User: Here is a nanobody designed against a Bragavirus tail fiber protein, possibly just one domain of it. How does the starting design sit?

Target: MKLTEERKTKLNALIRTLLHNGKNEIVFKKKDNSVRVIRCTLDYDIIPTEYHPKQDDSKLLTEKETKTPSYIRVFDTEINAWRSIITENIISVNSMLYEEILRLV

Starting nanobody: QVQLVESGGGLVQAGGSLRLSCVVSGSISSNTNFGWYRQAPGKQRELVAAIMNGRIPMYVDSVKGRFTISKDNAKKTVYLQMNSLKPEDTADYFCNLRDFRVLLGNVWGQGTQVTVSS

Folding the sequences together gives this model.
């Protein structure tokens, strides 16, 4: 079922709140129907300093994510790289199913 | 191995209150989601409230303002304070713990029955 733009924004905000609080796990489906597990964070206390965006880049990244609520950039802690995840392709966040998360937005 | 034991259910009149308890045998960490779920007869189990990432309480709309999830780390106990109870809150209530560091970190309690009479 397609989400309204308001619910997409709330879902993005909820997931970003979780990501800023420690280490997280997102399970999502790629276009080729493969399922991926990513261990990730937006908690800058966890992200190594050399991977922090520069001050100006950090502001730009935040503004882009706010304007495009259909995806979230996350830091993948297993490969030490930034990744983008389409929120509608998420199967679970921290072992909570996408359907359960939607009931909280 | 983590185990969960619920208590505090019972019969209460509409408008009343109950406090459910869930005692955890094991550690509660920042990698842990704690949830209260409920299942009414003939219905699917549904989320009611959660403590996400060890510290962030969240609620479904039907219980916001009436239910409060909390934990006491010293007692290894998670609570669900249920106020202004309605007959539609009648269900078996289950606590759930998910430690997303491990593949099989999903643990359920046995449930405690809440019955709200009109």
């Amino acid at each position: 079922m397609k989400l309204t733009e308001e619910r997409k924004t709330k879902l993005n905000a909820l997931i970003r709140t979780l990501l800023h609080n420690g280490k997280n796990e997102i399970v999502f489906k790629k276009k080729d129907n493969s399922v991926r597990v990513i261990r990730c964070t937006l908690d800058y206390d966890i992200i190594p300093t050399e991977y922090h965006p520069k001050q100006d880049d950090s502001k730009l990244l935040t503004e882009k994510e706010t304007k495009t609520p259909s995806y979230i950039r996350v830091f993948d802690t297993e490969i030490n790289a930034w990744r983008s995840i389409i929120t509608e392709n998420i199967i679970s966040v921290n072992s909570m199913l996408y359907e359960e998360i939607l009931r909280l937005v | 191995q983590v185990q969960l034991v619920e208590s505090g259910g019972g019969l209460v009149q509409a408008g009343g209150s109950l406090r459910l308890s869930c005692v955890v045998s094991g550690s509660i960490s920042s990698n842990t989601n704690f949830g209260w779920y409920r299942q009414a007869p003939g219905k699917q189990r549904e989320l009611v409230a959660a403590i996400m990432n060890g510290r962030i309480p969240m609620y479904v709309d039907s219980v916001k303002g009436r239910f409060t999830i909390s934990k006491d780390n010293a007692k290894k106990t998670v609570y669900l304070q249920m106020n202004s109870l309605k007959p539609e809150d009648t269900a078996d209530y289950f606590c759930n713990l998910r430690d997303f560091r491990v593949l099989l970190g999903n643990v359920w309690g046995q449930g405690t029955q809440v019955t709200v009479s009109s």

Expert: All structures and binding effects here are computed, with no experimental measurements behind them. Numbering runs sequentially along each chain, without an antibody scheme.

The binder's CDR2 lays Met52 and Met58 on a hydrophobic target patch of Leu14, Leu18, Met96 and Leu104, while its Asn53 and Arg55 make hydrogen bonds alongside. In CDR3, Arg98 pairs with target Glu100, and Phe100 rests on target Asn94. CDR1's Asn33 bonds to the Asn94 backbone. The framework joins in too, with Tyr37 bonding to Glu100 and Glu46 pairing with target Arg103.

User: Binder Asn31 in CDR1 grazes target Lys23, and Phe100 adds a backbone hydrogen bond to target Arg39. Does N31D+F100W improve recognition?

Expert: Yes, predicted recognition improves, and this variant becomes the incumbent. Trp100 spreads over target Lys23, Asn24, Glu25, Arg39 and Asn94 and hydrogen-bonds to Asn94, while Asp31 makes no lasting contact. The broader ring is a plausible cause, though the two mutations are not separated.

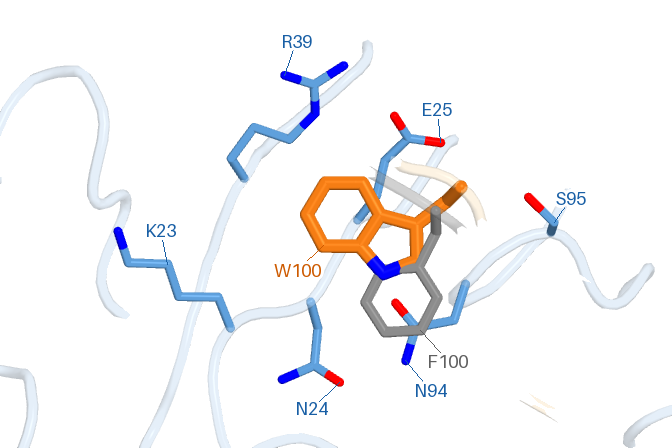
F100W beside target Lys23, Asn24, Glu25, Arg39, Asn94 and Ser95, with the old side chain gray, the new one orange and target residues blue. Each close-up shows one of several predicted models, with close polar atoms joined by dashes; the description keeps to bonds found in a majority of the models.

User: Binder Arg55 lies against target Asn21 and hydrogen-bonds to it. Arg98 holds the Ser95 backbone as well as Glu100. Tell me whether R55Y+R98F gains or loses affinity.

Expert: It loses a great deal of predicted affinity, and no reliable binding arrangement emerges. Phenylalanine can make neither a salt bridge nor a side-chain hydrogen bond, but either mutation could be responsible.

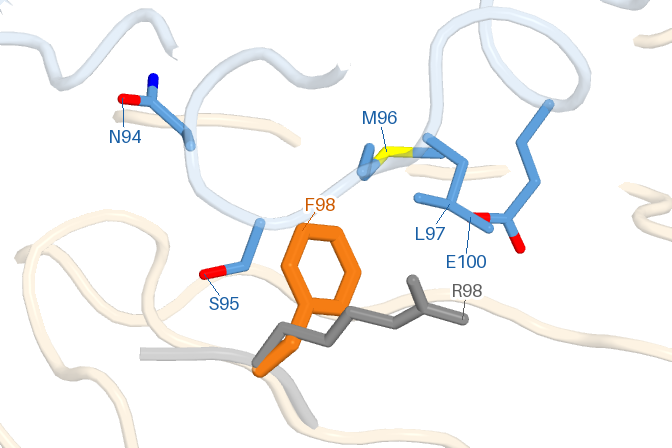
R98F laid onto the incumbent's pose, near target Ser95 and Glu100.

User: I'm curious whether R55H, at that same Asn21 contact, binds the target more firmly than the incumbent does.

Expert: No, less firmly in the prediction. His55 still touches Asn21 and bonds to it, so the contacts don't explain the loss. Arginine's reach or charge may matter.

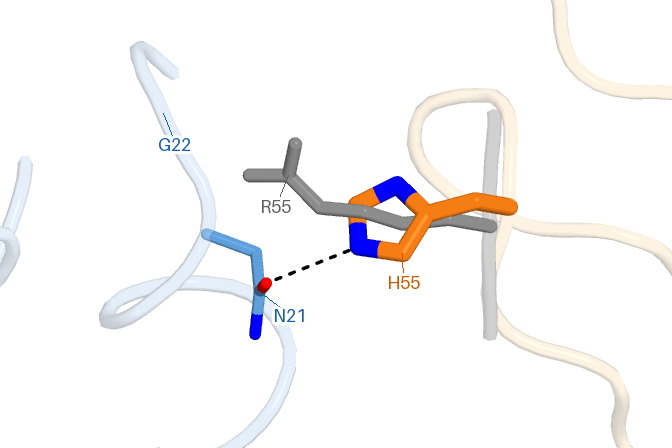
R55H beside target Asn21 and Gly22.

User: Binder Arg101 in CDR3 only brushes target Lys23. Would R101G be a gain or a loss?

Expert: A predicted loss. Gly101 has no stable contact, and although binder Leu47 picks up target Met96, Trp100 loses its packing on Asn24 and Arg39 and its bond to Asn94. Glycine may loosen the loop that positions the ring.

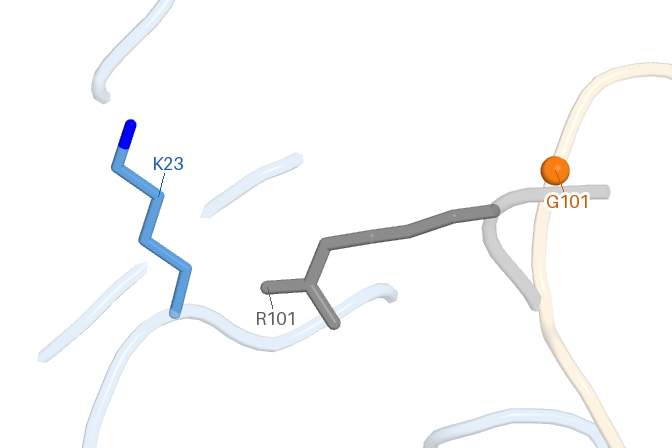
R101G beside target Lys23.

User: Binder Asn53 hydrogen-bonds to target Asn24, Asn94 and the backbones of Leu18 and Asn21. Tyr59, also in CDR2, skims target Leu104. Is the effect of N53A+Y59W on affinity positive, negative or null?

Expert: Strongly negative, as modelled, with no trustworthy placement on the target. Alanine lacks the amide that supports this network, though the bulkier Trp59 could contribute too.

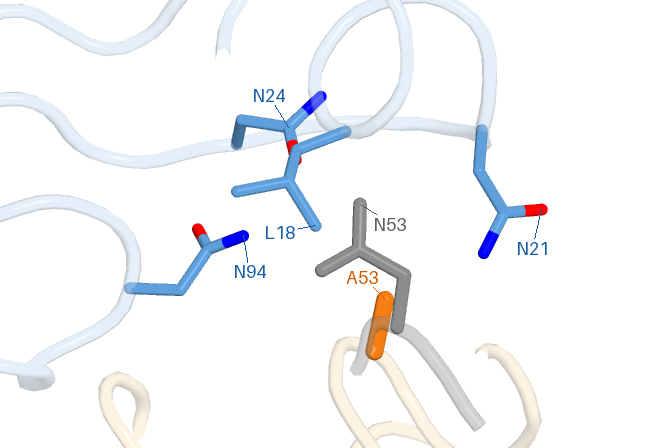
N53A among target Leu18, Asn21, Asn24 and Asn94.

User: Does R55A+R98S, shortening the binder's arginines at target Asn21 and at Ser95 and Glu100, improve recognition?

Expert: No, predicted recognition worsens sharply, and the binding geometry is uncertain. Both replacements are uncharged and probably too short to reach the old partners.

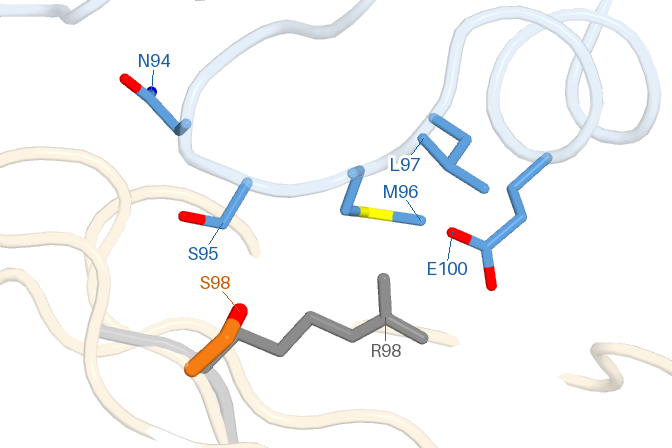
R98S laid onto the incumbent's pose, near target Ser95 and Glu100.

User: Tell me whether Y59N, at the binder's glancing contact with target Leu104, gains or loses affinity.

Expert: It loses predicted affinity. Asn59 skims Leu104 just as tyrosine does, so the contacts offer no explanation. The ring may help support the binder's own structure.

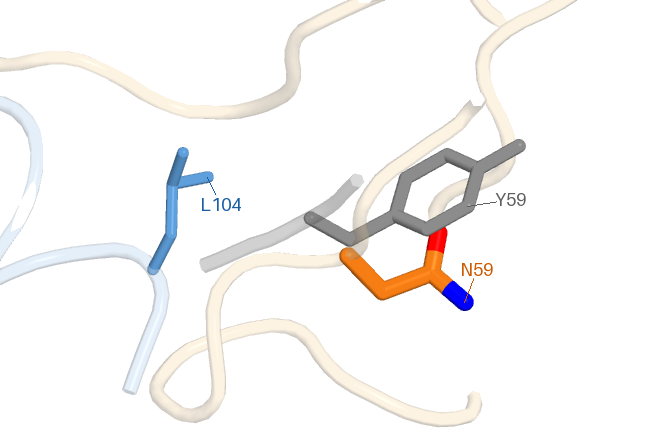
Y59N near target Leu104.

User: Does R55Y+Y59F, changing the binder residues on target Asn21 and near Leu104, hold the target more firmly than the incumbent?

Expert: No, it is expected to bind far less firmly, and no convincing complex forms. Y59F removes only a hydroxyl, so I suspect the rigid ring at 55 more, but neither mutation is isolated.

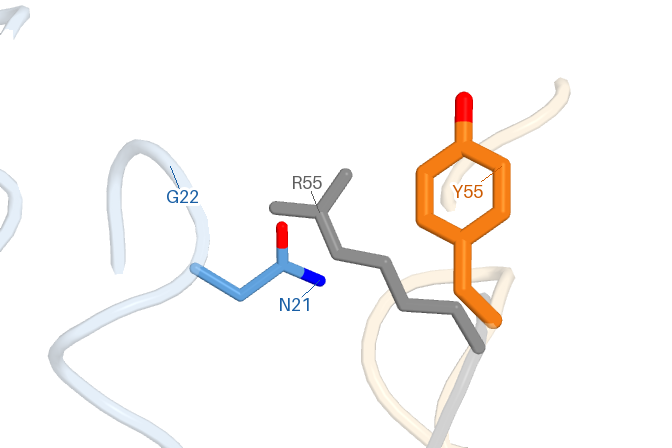
R55Y beside target Asn21 and Gly22.

User: Would Y59P+R98G be a gain or a loss, given Tyr59's light touch on target Leu104 and Arg98's bonds to Ser95 and Glu100?

Expert: A large predicted loss, with no dependable pose. Glycine removes the salt bridge, and proline could distort the backbone at the end of CDR2.

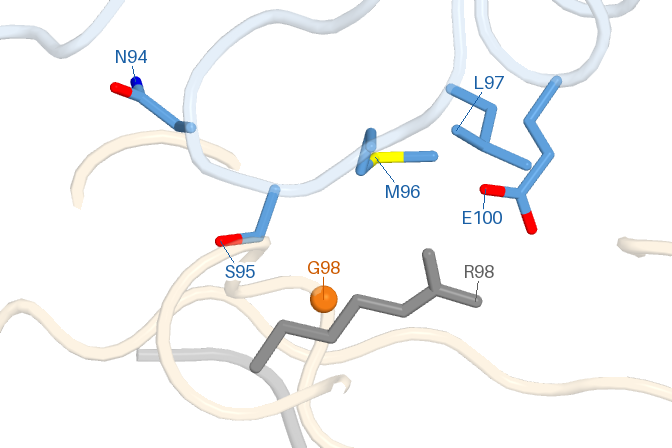
R98G laid onto the incumbent's pose, near target Ser95 and Glu100.

User: N53G+W100F changes the binder's hydrogen-bonding Asn53 and the ring spanning target Lys23 to Glu25, Arg39 and Asn94. Is the effect positive, negative or null?

Expert: Negative in the prediction. Gly53 only grazes Leu18 and Asn21, and Phe100 keeps Asn24, Glu25 and Asn94 but makes no hydrogen bond. Binder Ile56 also leaves Asn21. New packing by Leu47 on target Glu100 and Met52 on Leu104 apparently cannot make up for the lost bonds.

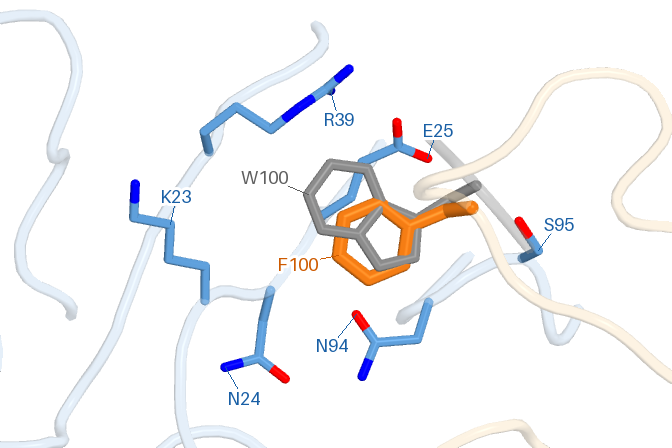
W100F among target Lys23, Asn24, Glu25, Arg39 and Asn94.

User: Binder Asn33 bonds to the target's Asn94 backbone, and Arg55 to Asn21. Does N33E+R55L improve recognition?

Expert: No, computed recognition is much worse, and the binder finds no clear seat. Leucine's side chain cannot hydrogen-bond, and glutamate cannot donate to a backbone carbonyl as asparagine can. Either might be the cause.

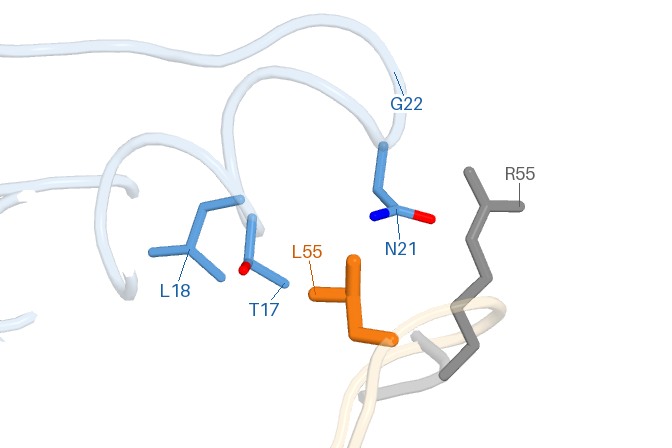
R55L laid onto the incumbent's pose, near target Thr17, Leu18 and Asn21.

User: Tell me whether R98Q+W100Y gains or loses affinity. The old residues grip target Ser95 and Glu100, and the surface around Asn94.

Expert: It loses heavily in predicted affinity, leaving no credible docked structure. Glutamine lacks the charge and tyrosine has a smaller ring, so both CDR3 contacts may weaken together.

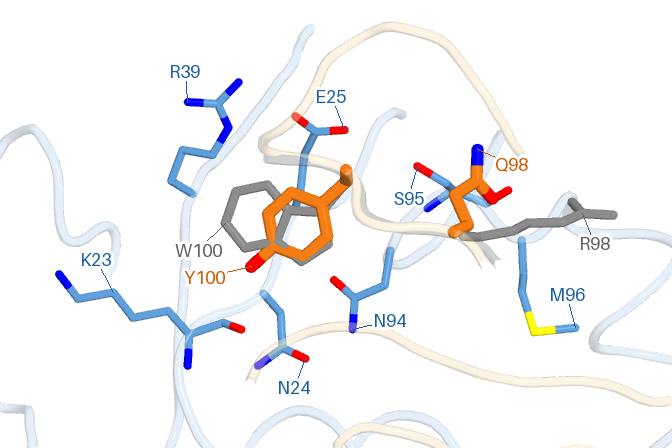
R98Q+W100Y laid onto the incumbent's pose, near target Glu25, Asn94 and Ser95.

User: Binder Met58 rests on target Leu14, Leu18 and Leu104, and Trp100 covers the Asn94 region. Does M58E+W100F bind more firmly than the incumbent?

Expert: No, far less firmly by prediction. Glu58 keeps Leu14 and Leu104 but loses Leu18, Phe100 covers only Asn24, Glu25 and Asn94, and binder Leu47 gains target Glu100. A carboxylate among leucines is probably costly, though the smaller ring may share the blame.

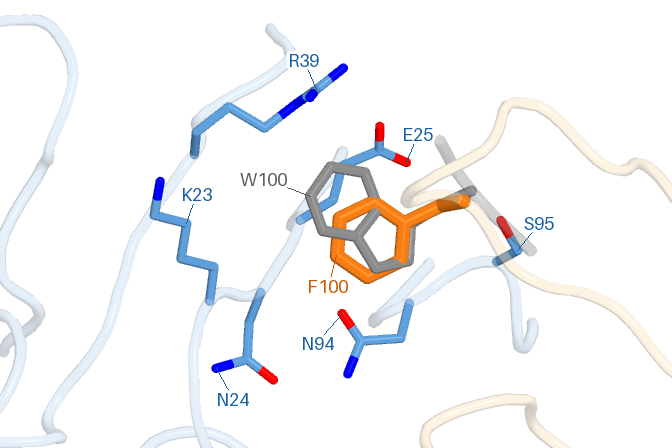
W100F among target Lys23, Asn24, Glu25, Arg39 and Asn94.

User: Would Y59H, where the binder's tyrosine skims target Leu104, be a gain or a loss?

Expert: Neither one. Predicted binding is about the same, and the incumbent stays. His59 makes the same faint contact. Since asparagine fares worse, a flat ring may be what helps here.

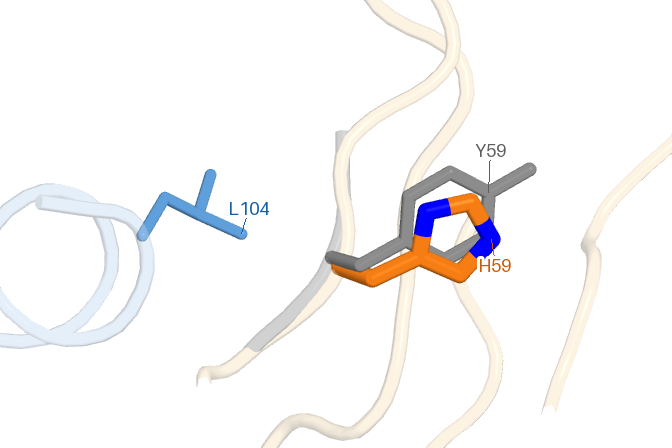
Y59H near target Leu104.

User: R98E+W100L replaces the binder's partner for target Glu100 and its ring on Asn94. Is the effect positive, negative or null?

Expert: Very negative, as computed, and no pose can be trusted. Glu98 would face a like charge on Glu100, and leucine would cover less surface than tryptophan.

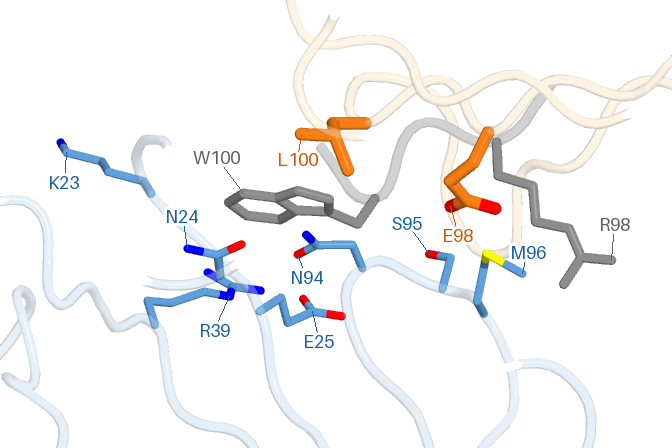
R98E+W100L laid onto the incumbent's pose, near target Glu25, Asn94 and Ser95.

User: Does R98Q alone, at the contact with target Ser95 and Glu100, improve recognition?

Expert: No, predicted recognition drops steeply. Gln98 still lies against Ser95 and bonds to the Met96 backbone, but the salt bridge is gone, as is Trp100's bond to Asn94. This isolates position 98 and suggests that a neutral hydrogen bond cannot replace the charge pair, consistent with every other replacement there.

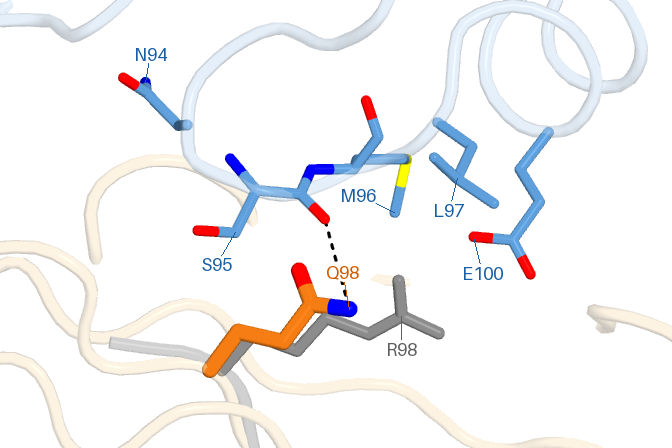
R98Q near target Asn94, Ser95, Met96 and Glu100.

User: Tell me whether M58R gains or loses affinity, with the binder's methionine sitting on target Leu14, Leu18 and Leu104.

Expert: It gains predicted affinity and becomes the incumbent. Arg58 keeps Leu14 and Leu104 and gives up Leu18. Binder Met52 now reaches Leu14 and Leu104, and Leu47 meets target Glu100. In exchange, Asn53 and Ile56 lose contacts with Asn21, and Trp100 with Asn24.

Arginine's long stem can probably lie along the leucines with its charge exposed. Glu58 touches the same two leucines, however, and Arg58 shows no salt bridge, so the contacts explain the gain only partly.

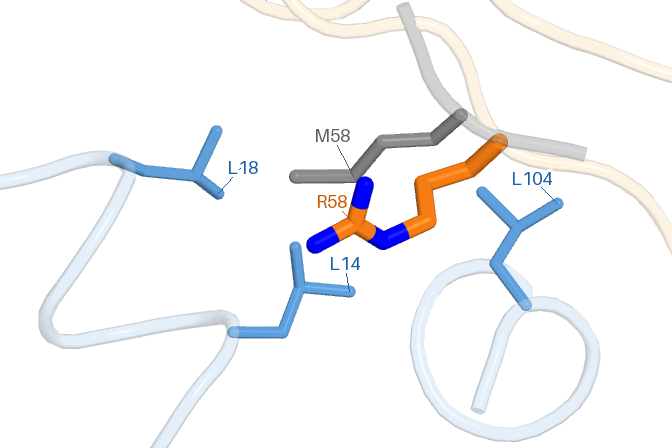
M58R beside target Leu14, Leu18 and Leu104.

User: Which design is best overall?

Expert: The one carrying N31D+M58R+F100W, which is predicted to bind far better than the start, with a confidently modelled interface.

Final nanobody: QVQLVESGGGLVQAGGSLRLSCVVSGSISSDTNFGWYRQAPGKQRELVAAIMNGRIPRYVDSVKGRFTISKDNAKKTVYLQMNSLKPEDTADYFCNLRDWRVLLGNVWGQGTQVTVSS

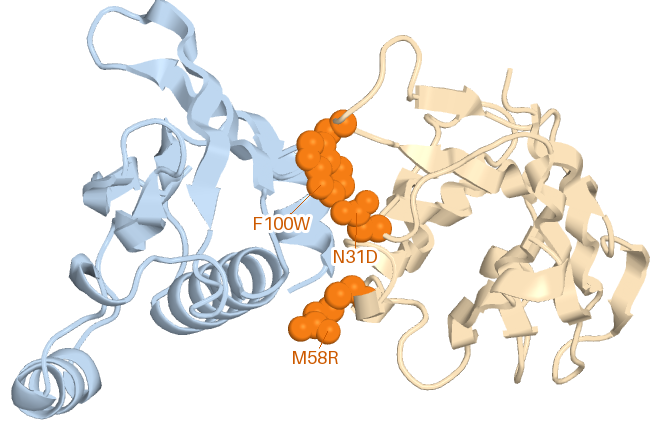
The whole final complex, with the target pale blue, the binder pale orange and side chains that differ from the start as orange spheres.

User: What does this target want from a binder?

Expert: The predictions most clearly favor arginine at binder position 98, pairing with target Glu100 and bonding to the Ser95 backbone. They also favor Arg55 on target Asn21 and, from paired mutations only, the amide of Asn53 bonding to Leu18, Asn24 and Asn94. A broad ring seems to suit position 100, where tryptophan finally rests on target Glu25 and Asn94.

The target's leucine patch takes long side chains, with Met52 central and arginine preferred to methionine at 58. Binder Asn33, Tyr37, Leu47, Ile56 and Val60 complete the interface, though none is tested alone.

The predictions argue against replacing Arg98 or Arg55 and, less certainly, against glutamate at 58. They also disfavor glycine at 101 and asparagine at 59, so even residues that hardly meet the target can matter.